# A helical minibinder on a DSBA-like thioredoxin domain

The starting design was a 64-residue minibinder with three helices, set against a DSBA-like thioredoxin domain-containing protein from Streptophyta.

Target: MPAVQIDVWSDISCPWCYVGKVRLDRAIKNVESAAGGAKIASVKWHPYIIDHSTNPSGEEYLAYNRRRWGSDSWTTSLRRLVRLADTVGKAAEAEQLLFTLTYEEGQNISDLEVLKSAGEKLGLPNVREYLESGEGKREVLEEDKLAKGKMGLHSVPSFLFNGKFSCSGAMDTKSFEATIMKAMNGTI

Starting binder: DDDDDRDERAEEFAEQFRQMMKRFKKNGKKGDRDEVIEEFEKLMTELAEYFSEEEISKFFIRFR

Predicted complex (target, then binder):
């Protein structure tokens, strides 16, 4: 049975990305359980930074965001932490922890000390020095630019199944299940 | 006007979100996530009548 590769573009600051992850995880669990526990899907997480894509209240919105984010974008630091976690195979766990801290525990993930603590919980090597250093910033910004440019993504969450079928937005769990089944069978 | 309606909805949303987080904190067990996620989506769906998805995502960062 062929594995289904799922590529996901997400931003931790996006509540629909959180909902989408929960539903995708459940859909994968349901499909694999129905297949006797067989591993069917693998998920790869990609950065996307929701800034400057629209200006919902004109120039004040942009000025407001600059004041909150300063010169070192905290959303970039979120993706840098996930990138570090990916080097030890913990990208999915990092994504989940950051969503949990934000949407279930109400912690302020724009606070660098919260991010440092999260990285320590994940057991990431030298995470405090890494986050202070700026390492990985260029790479995260280049991936975001690629997603928006050559890949043409303009919203998150965005999903790509087996490199061919794309959809955007947090589908319901049944829709994810059906899509995984179609991808597995080659229908899409 | 439209901005006044959006500000009023944002304040209502912040209170509902705080109540949702209190339930998460009180019942931090795995099964409770499913129940709270349904309420979370319902709330976001209502706010989508007033805010773009980008505006909604920034909203969560503004409120603890």

Helix 2 made most of the contacts, laying Ile37, Phe40 and Met44 across target Pro15, Trp16, Tyr18, Val19 and Val22, with salt bridges alongside to target Arg23, Arg26 and Glu104. Helix 1 met the target around Glu104 and Gly106, while helix 3 reached target Ser13, Pro15, Trp74 and Tyr103. All structures and outcomes here are model-based predictions, untested by experiment.

## The flanking helices and the C-terminus

The first trial was Phe24→Ala/Arg62→Glu. Phe24 had rested against target Glu104, and Arg62 had no consistent partner. The variant was predicted to bind far more strongly and became the working design. The binder shifted, bringing Ala24 against target Glu105, Met21 to target Tyr103 and Ser57 to target Ile50; Glu62 remained unpaired. Removing a bulky ring may have let the helices settle, though the charge reversal could also have contributed.

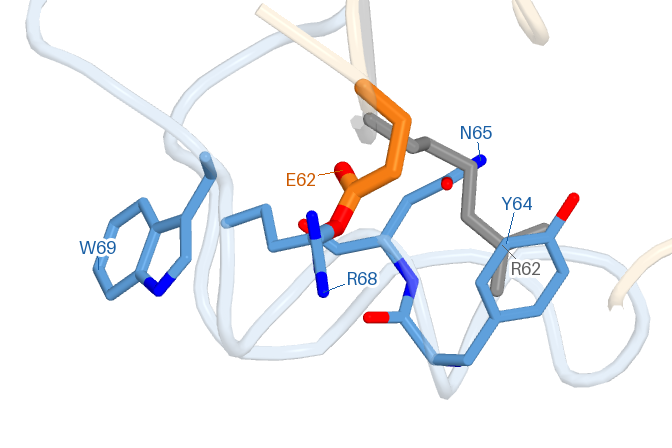
Arg62→Glu near target Arg68 and Trp69, with the old binder overlaid on the new pose (old side chain gray, new orange, target blue). These views use one predicted model apiece and draw its polar contacts as dashes; only those that persist from model to model count as bonds in the text.

In Met20→Phe/Leu47→Met/Arg64→Met, only Arg64 had been engaged, lying on target Trp74 and hydrogen-bonding to target Tyr103. This was likely a poorer binder than the working design. In a shifted pose, Met64 met target Trp74, Thr102 and Ile109, Phe20 grazed target Tyr103, and Met47 found no partner. The lost hydrogen bond was one possible cost.

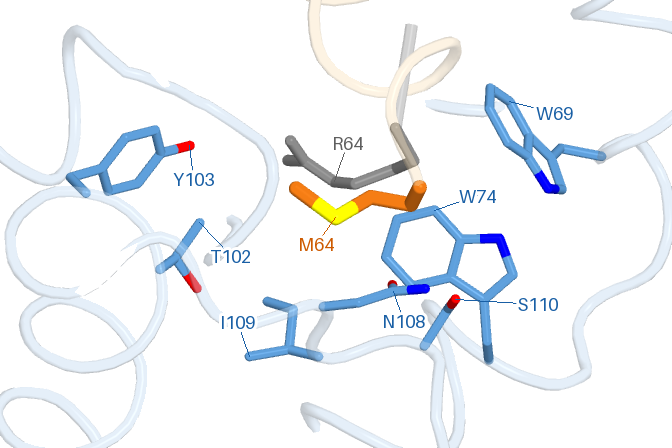
Arg64→Met beside target Trp74, Thr102, Tyr103 and Ile109.

Lys25→Glu/Glu41→His/Phe60→Tyr altered a contact with target Gly106, a salt bridge to target Arg23 and packing on target Pro15, respectively. Computed binding was about unchanged, and the working design stayed. The pose moved, with Glu25 reaching target Glu105, His41 hydrogen-bonding to target Arg23, and Tyr60 to target Thr102. These hydrogen bonds may have offset the missing salt bridge.

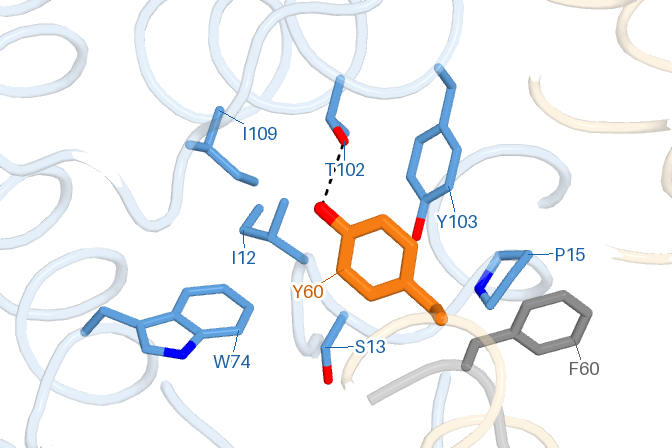
Phe60→Tyr among target Ser13, Pro15, Trp74, Thr102 and Tyr103.

Thr45→Glu/Arg64→Met paired a previously unengaged position with the arginine on target Trp74 and Tyr103. The modelled complex was weaker. Glu45 formed a salt bridge with target Arg23, and Met64 kept the aromatic neighbors but not the hydrogen bond. Val36 also left target Tyr18, so the new charge pair apparently failed to cover the losses.

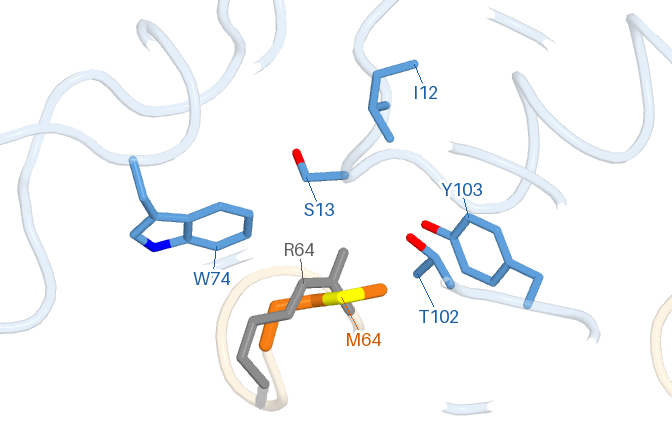
Arg64→Met with target Trp74, Thr102 and Tyr103.

Next came Ile37→Leu/Ile61→Met/Glu62→Gln. Ile37 had covered target Tyr18, Val19 and Val22, Ile61 had touched target Ser13 and Ile50, and Glu62 had been free. In the predictions, the combination appeared to compromise binding. Leu37 kept target Tyr18 and Val22, but Met61 only brushed the area around target Trp74. The binder moved and helix 1 lost its contacts at Met21, Ala24 and Lys25, which may explain the decline.

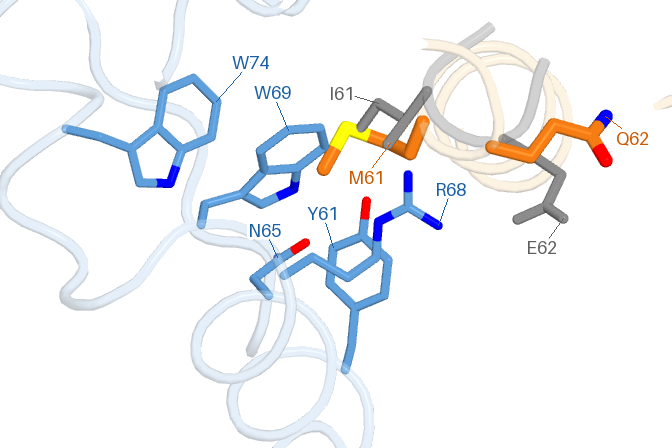
Ile61→Met/Glu62→Gln near target Tyr61, Asn65 and Trp74, with the old binder overlaid on the new pose.

## Around target Trp16 and the central helix

In Ala48→Asp/Glu53→Thr/Arg64→Met, Ala48 had lacked a partner, Glu53 had skimmed target Ser155, and Arg64 still held target Trp74 and Tyr103. Stronger binding was expected, and all three mutations entered the working design. Asp48 and Thr53 both met target Trp16, Asp48 with a hydrogen bond, while Met64 lay against target Trp74 and Asn108. A carboxylate suits the NH of an indole ring. Since Met64 had also appeared in two losing variants, the Trp16 contacts were the likelier source of the gain.

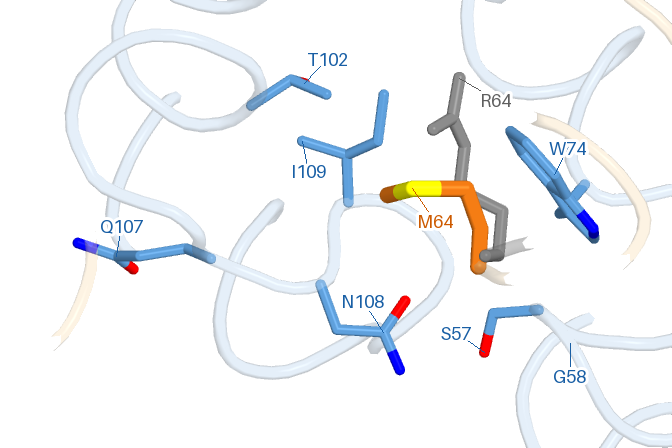
Arg64→Met near target Trp74, Gln107 and Asn108.

Glu41→Met/Ile61→Met replaced the salt-bridge partner of target Arg23 and an isoleucine now touching target Ser13, Thr54, Trp74 and Thr75. The result was probably a much poorer binder. Met41 packed on target Val19, Val22 and Arg23, and Met61 touched only target Asp51. Unlike the earlier histidine, Met41 offered the arginine no polar bond, and that loss may have compounded the thinner packing at position 61.

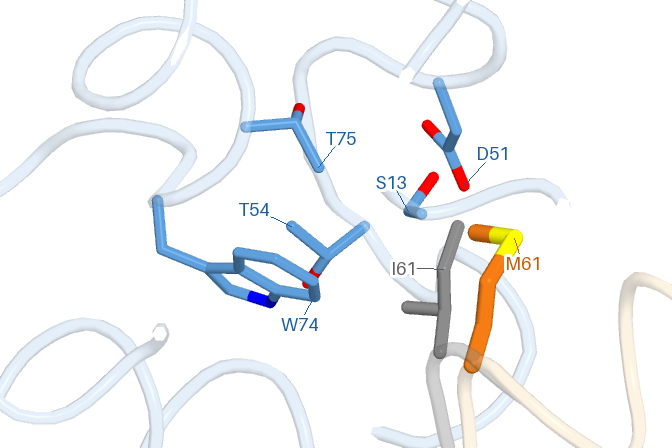
Ile61→Met among target Ser13, Asp51, Thr54, Trp74 and Thr75.

Ile37→Leu/Met44→Leu reshaped the hydrophobic center, where Ile37 lay on target Tyr18, Val19 and Val22, and Met44 on target Pro15 and Trp16. This binder was computed to bind more strongly and became the working design. Leu37 retained both valines, and Leu44 kept the methionine's partners. The contacts alone did not explain the gain, though leucine favors helices and is less flexible than methionine.

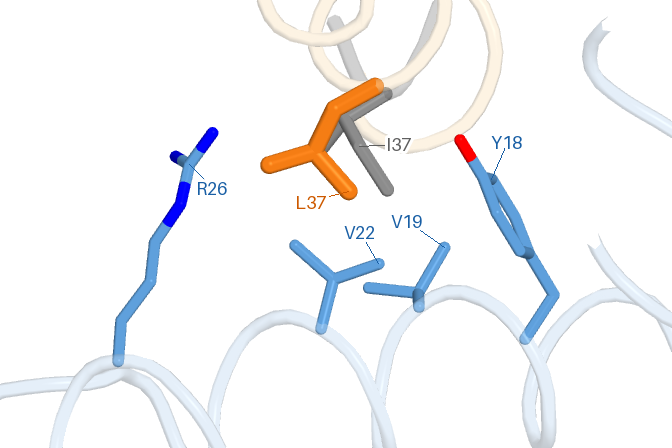
Ile37→Leu facing target Tyr18, Val19 and Val22.

Met20→Phe/Lys25→Arg/Ile61→Met changed an unengaged methionine, the lysine on target Gly106, and the isoleucine on target Ser13, Asp51 and Trp74. The predicted complex was weaker. Yet Arg25 hydrogen-bonded to the target Gly106 backbone, Met61 added target Ile50, and Phe20 just reached target Tyr103. Nothing in these contacts accounted for the drop, although every variant carrying Met61 had fared worse.

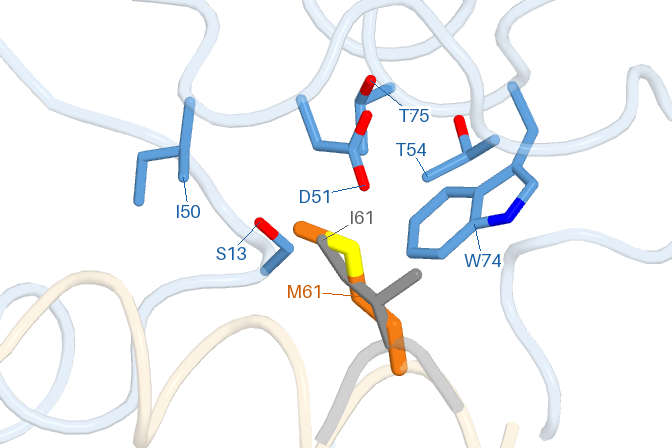
Ile61→Met beside target Ser13, Ile50, Asp51 and Trp74.

With Asp7→Ala/Phe40→Leu, the aspartate had made no lasting contact, while the phenylalanine had spanned target Pro15 and Tyr103. The pair appeared neutral in the model and was not kept. Ala7 stayed uninvolved, and Leu40 held target Pro15 while trading Tyr103 for Tyr18 and Val19. The site seemed to accept aliphatic as well as aromatic bulk.

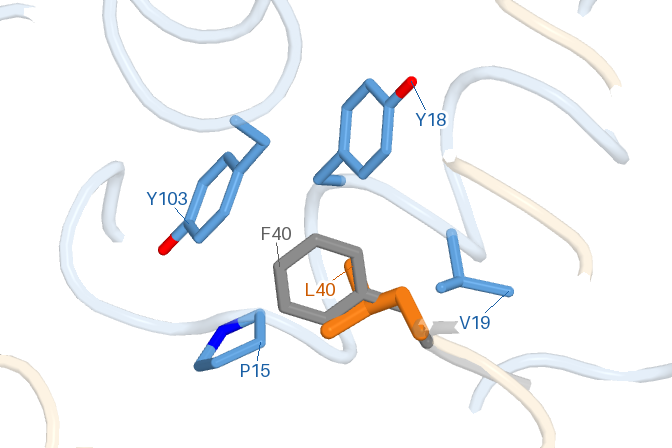
Phe40→Leu among target Pro15, Tyr18, Val19 and Tyr103.

## The target Glu104 edge and the hydrophobic contacts

Arg33→Lys/Leu44→Ala came next. Arg33 had packed on target Val22, hydrogen-bonded to target Thr100 and formed a salt bridge with target Glu104; Leu44 had covered target Pro15 and Trp16. Much weaker binding was predicted. Lys33 kept only the glutamate, Ala44 kept only the tryptophan, and Asp48 lost its hydrogen bond. Alanine probably left a gap, while lysine could not reproduce the guanidinium's multiple interactions.

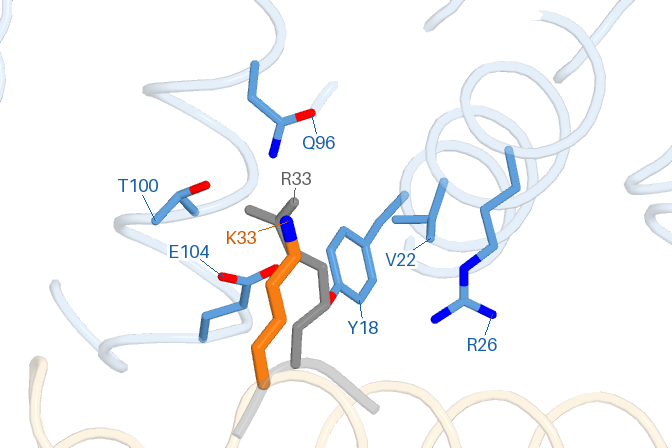
Arg33→Lys near target Val22, Thr100 and Glu104.

Arg33→Asn/Phe60→Arg replaced the same arginine and the ring lying on target Pro15 and Tyr103. This was likely a far poorer binder. The pose shifted, Asn33 touched target Glu104 without a salt bridge, and Arg60 moved to target Ser13 and Ile50. Asparagine is short and uncharged, and arginine presumably suited the nonpolar patch less well than phenylalanine or tyrosine had.

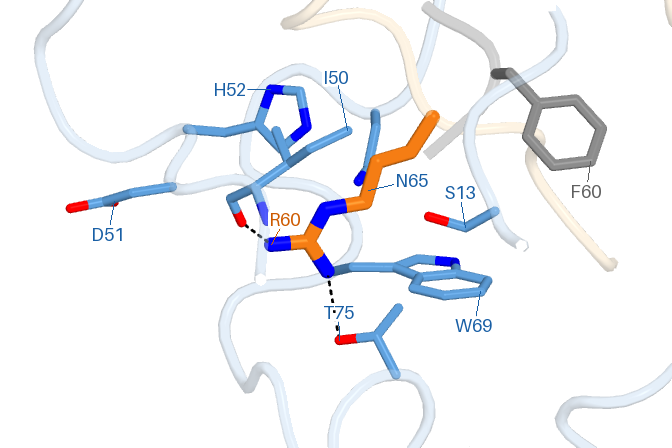
Phe60→Arg near target Ser13 and Ile50, with the old binder overlaid on the new pose.

## Helix 3, target Trp74 and target Trp16

Glu54→Ser/Met64→Asp shortened residues resting on target Ile50 and on target Trp74 and Asn108, respectively. Modelled binding fell sharply. Ser54 scarcely reached the isoleucine, and Asp64 had no stable partner. Both positions probably needed side-chain length to reach the target's nonpolar surface.

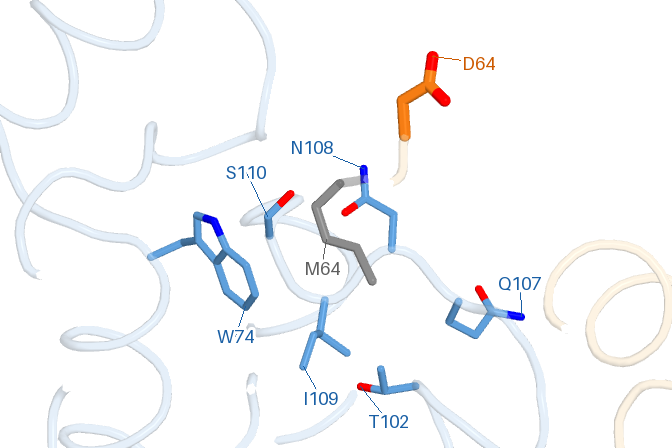
Met64→Asp near target Trp74 and Asn108.

Leu44→Ala/Asp48→Ala trimmed the leucine on target Pro15 and Trp16 and the aspartate hydrogen-bonded to that tryptophan. The computed complex was far weaker. Ala44 touched only the tryptophan, and Ala48 lost contact. As in the earlier Ala44 variant, reduced packing came with loss of the hydrogen bond, suggesting that this site mattered without showing which interaction mattered more.

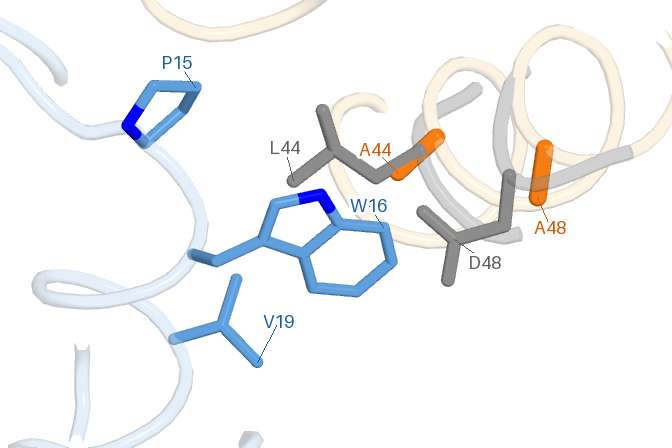
Leu44→Ala/Asp48→Ala opposite target Pro15, Trp16 and Val19.

Arg33→Lys/Met64→Lys changed the arginine on target Val22, Thr100 and Glu104 and the methionine on target Trp74 and Asn108. The pair was predicted to compromise binding. Lys33 still touched target Val22 and Glu104 but made neither polar bond. Lys64 stayed on target Trp74 and hydrogen-bonded to the target Gln107 backbone, leaving position 33 the likelier cause.

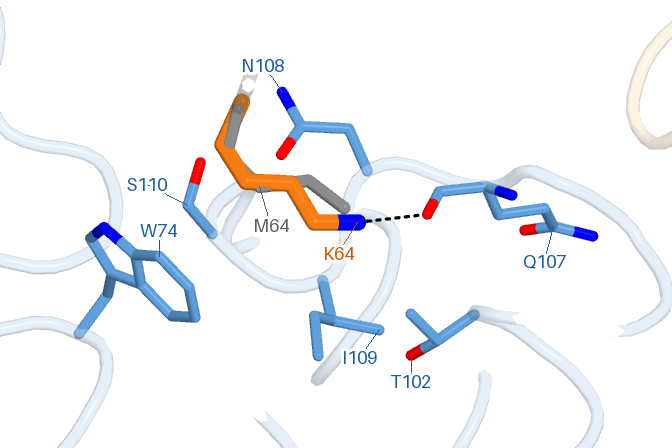
Met64→Lys beside target Trp74, Gln107 and Asn108.

## What the target wants

The best design came from the eighth trial and carried Phe24→Ala/Ile37→Leu/Met44→Leu/Ala48→Asp/Glu53→Thr/Arg62→Glu/Arg64→Met. It was predicted to bind far better than the start, with a confidently modelled interface.

Final binder: DDDDDRDERAEEFAEQFRQMMKRAKKNGKKGDRDEVLEEFEKLLTELDEYFSTEEISKFFIEFM

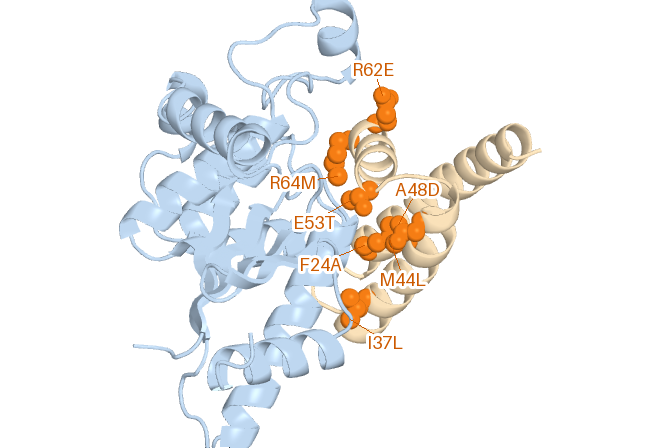
The final complex, with the target pale blue, the binder pale orange and the changed side chains as orange spheres.

Because mutations always came in groups, individual preferences remained inferences. The predictions favored a hydrophobic center on the binder: leucines at 37 and 44, phenylalanine or leucine at 40, and an aromatic ring at 60, together covering target Pro15, Trp16, Val19, Val22 and Tyr103. Around it, they favored Asp48 and Thr53 at target Trp16, Arg33 at target Thr100 and Glu104, and a polar partner for target Arg23 at 41. At the edges, they preferred a small residue at 24, isoleucine at 61, and long side chains at 54 and 64 to reach target Ile50 and Trp74.

They argued against alanine at 44, lysine or asparagine at 33, methionine at 41 or 61, phenylalanine at 20, arginine at 60 and aspartate at 64.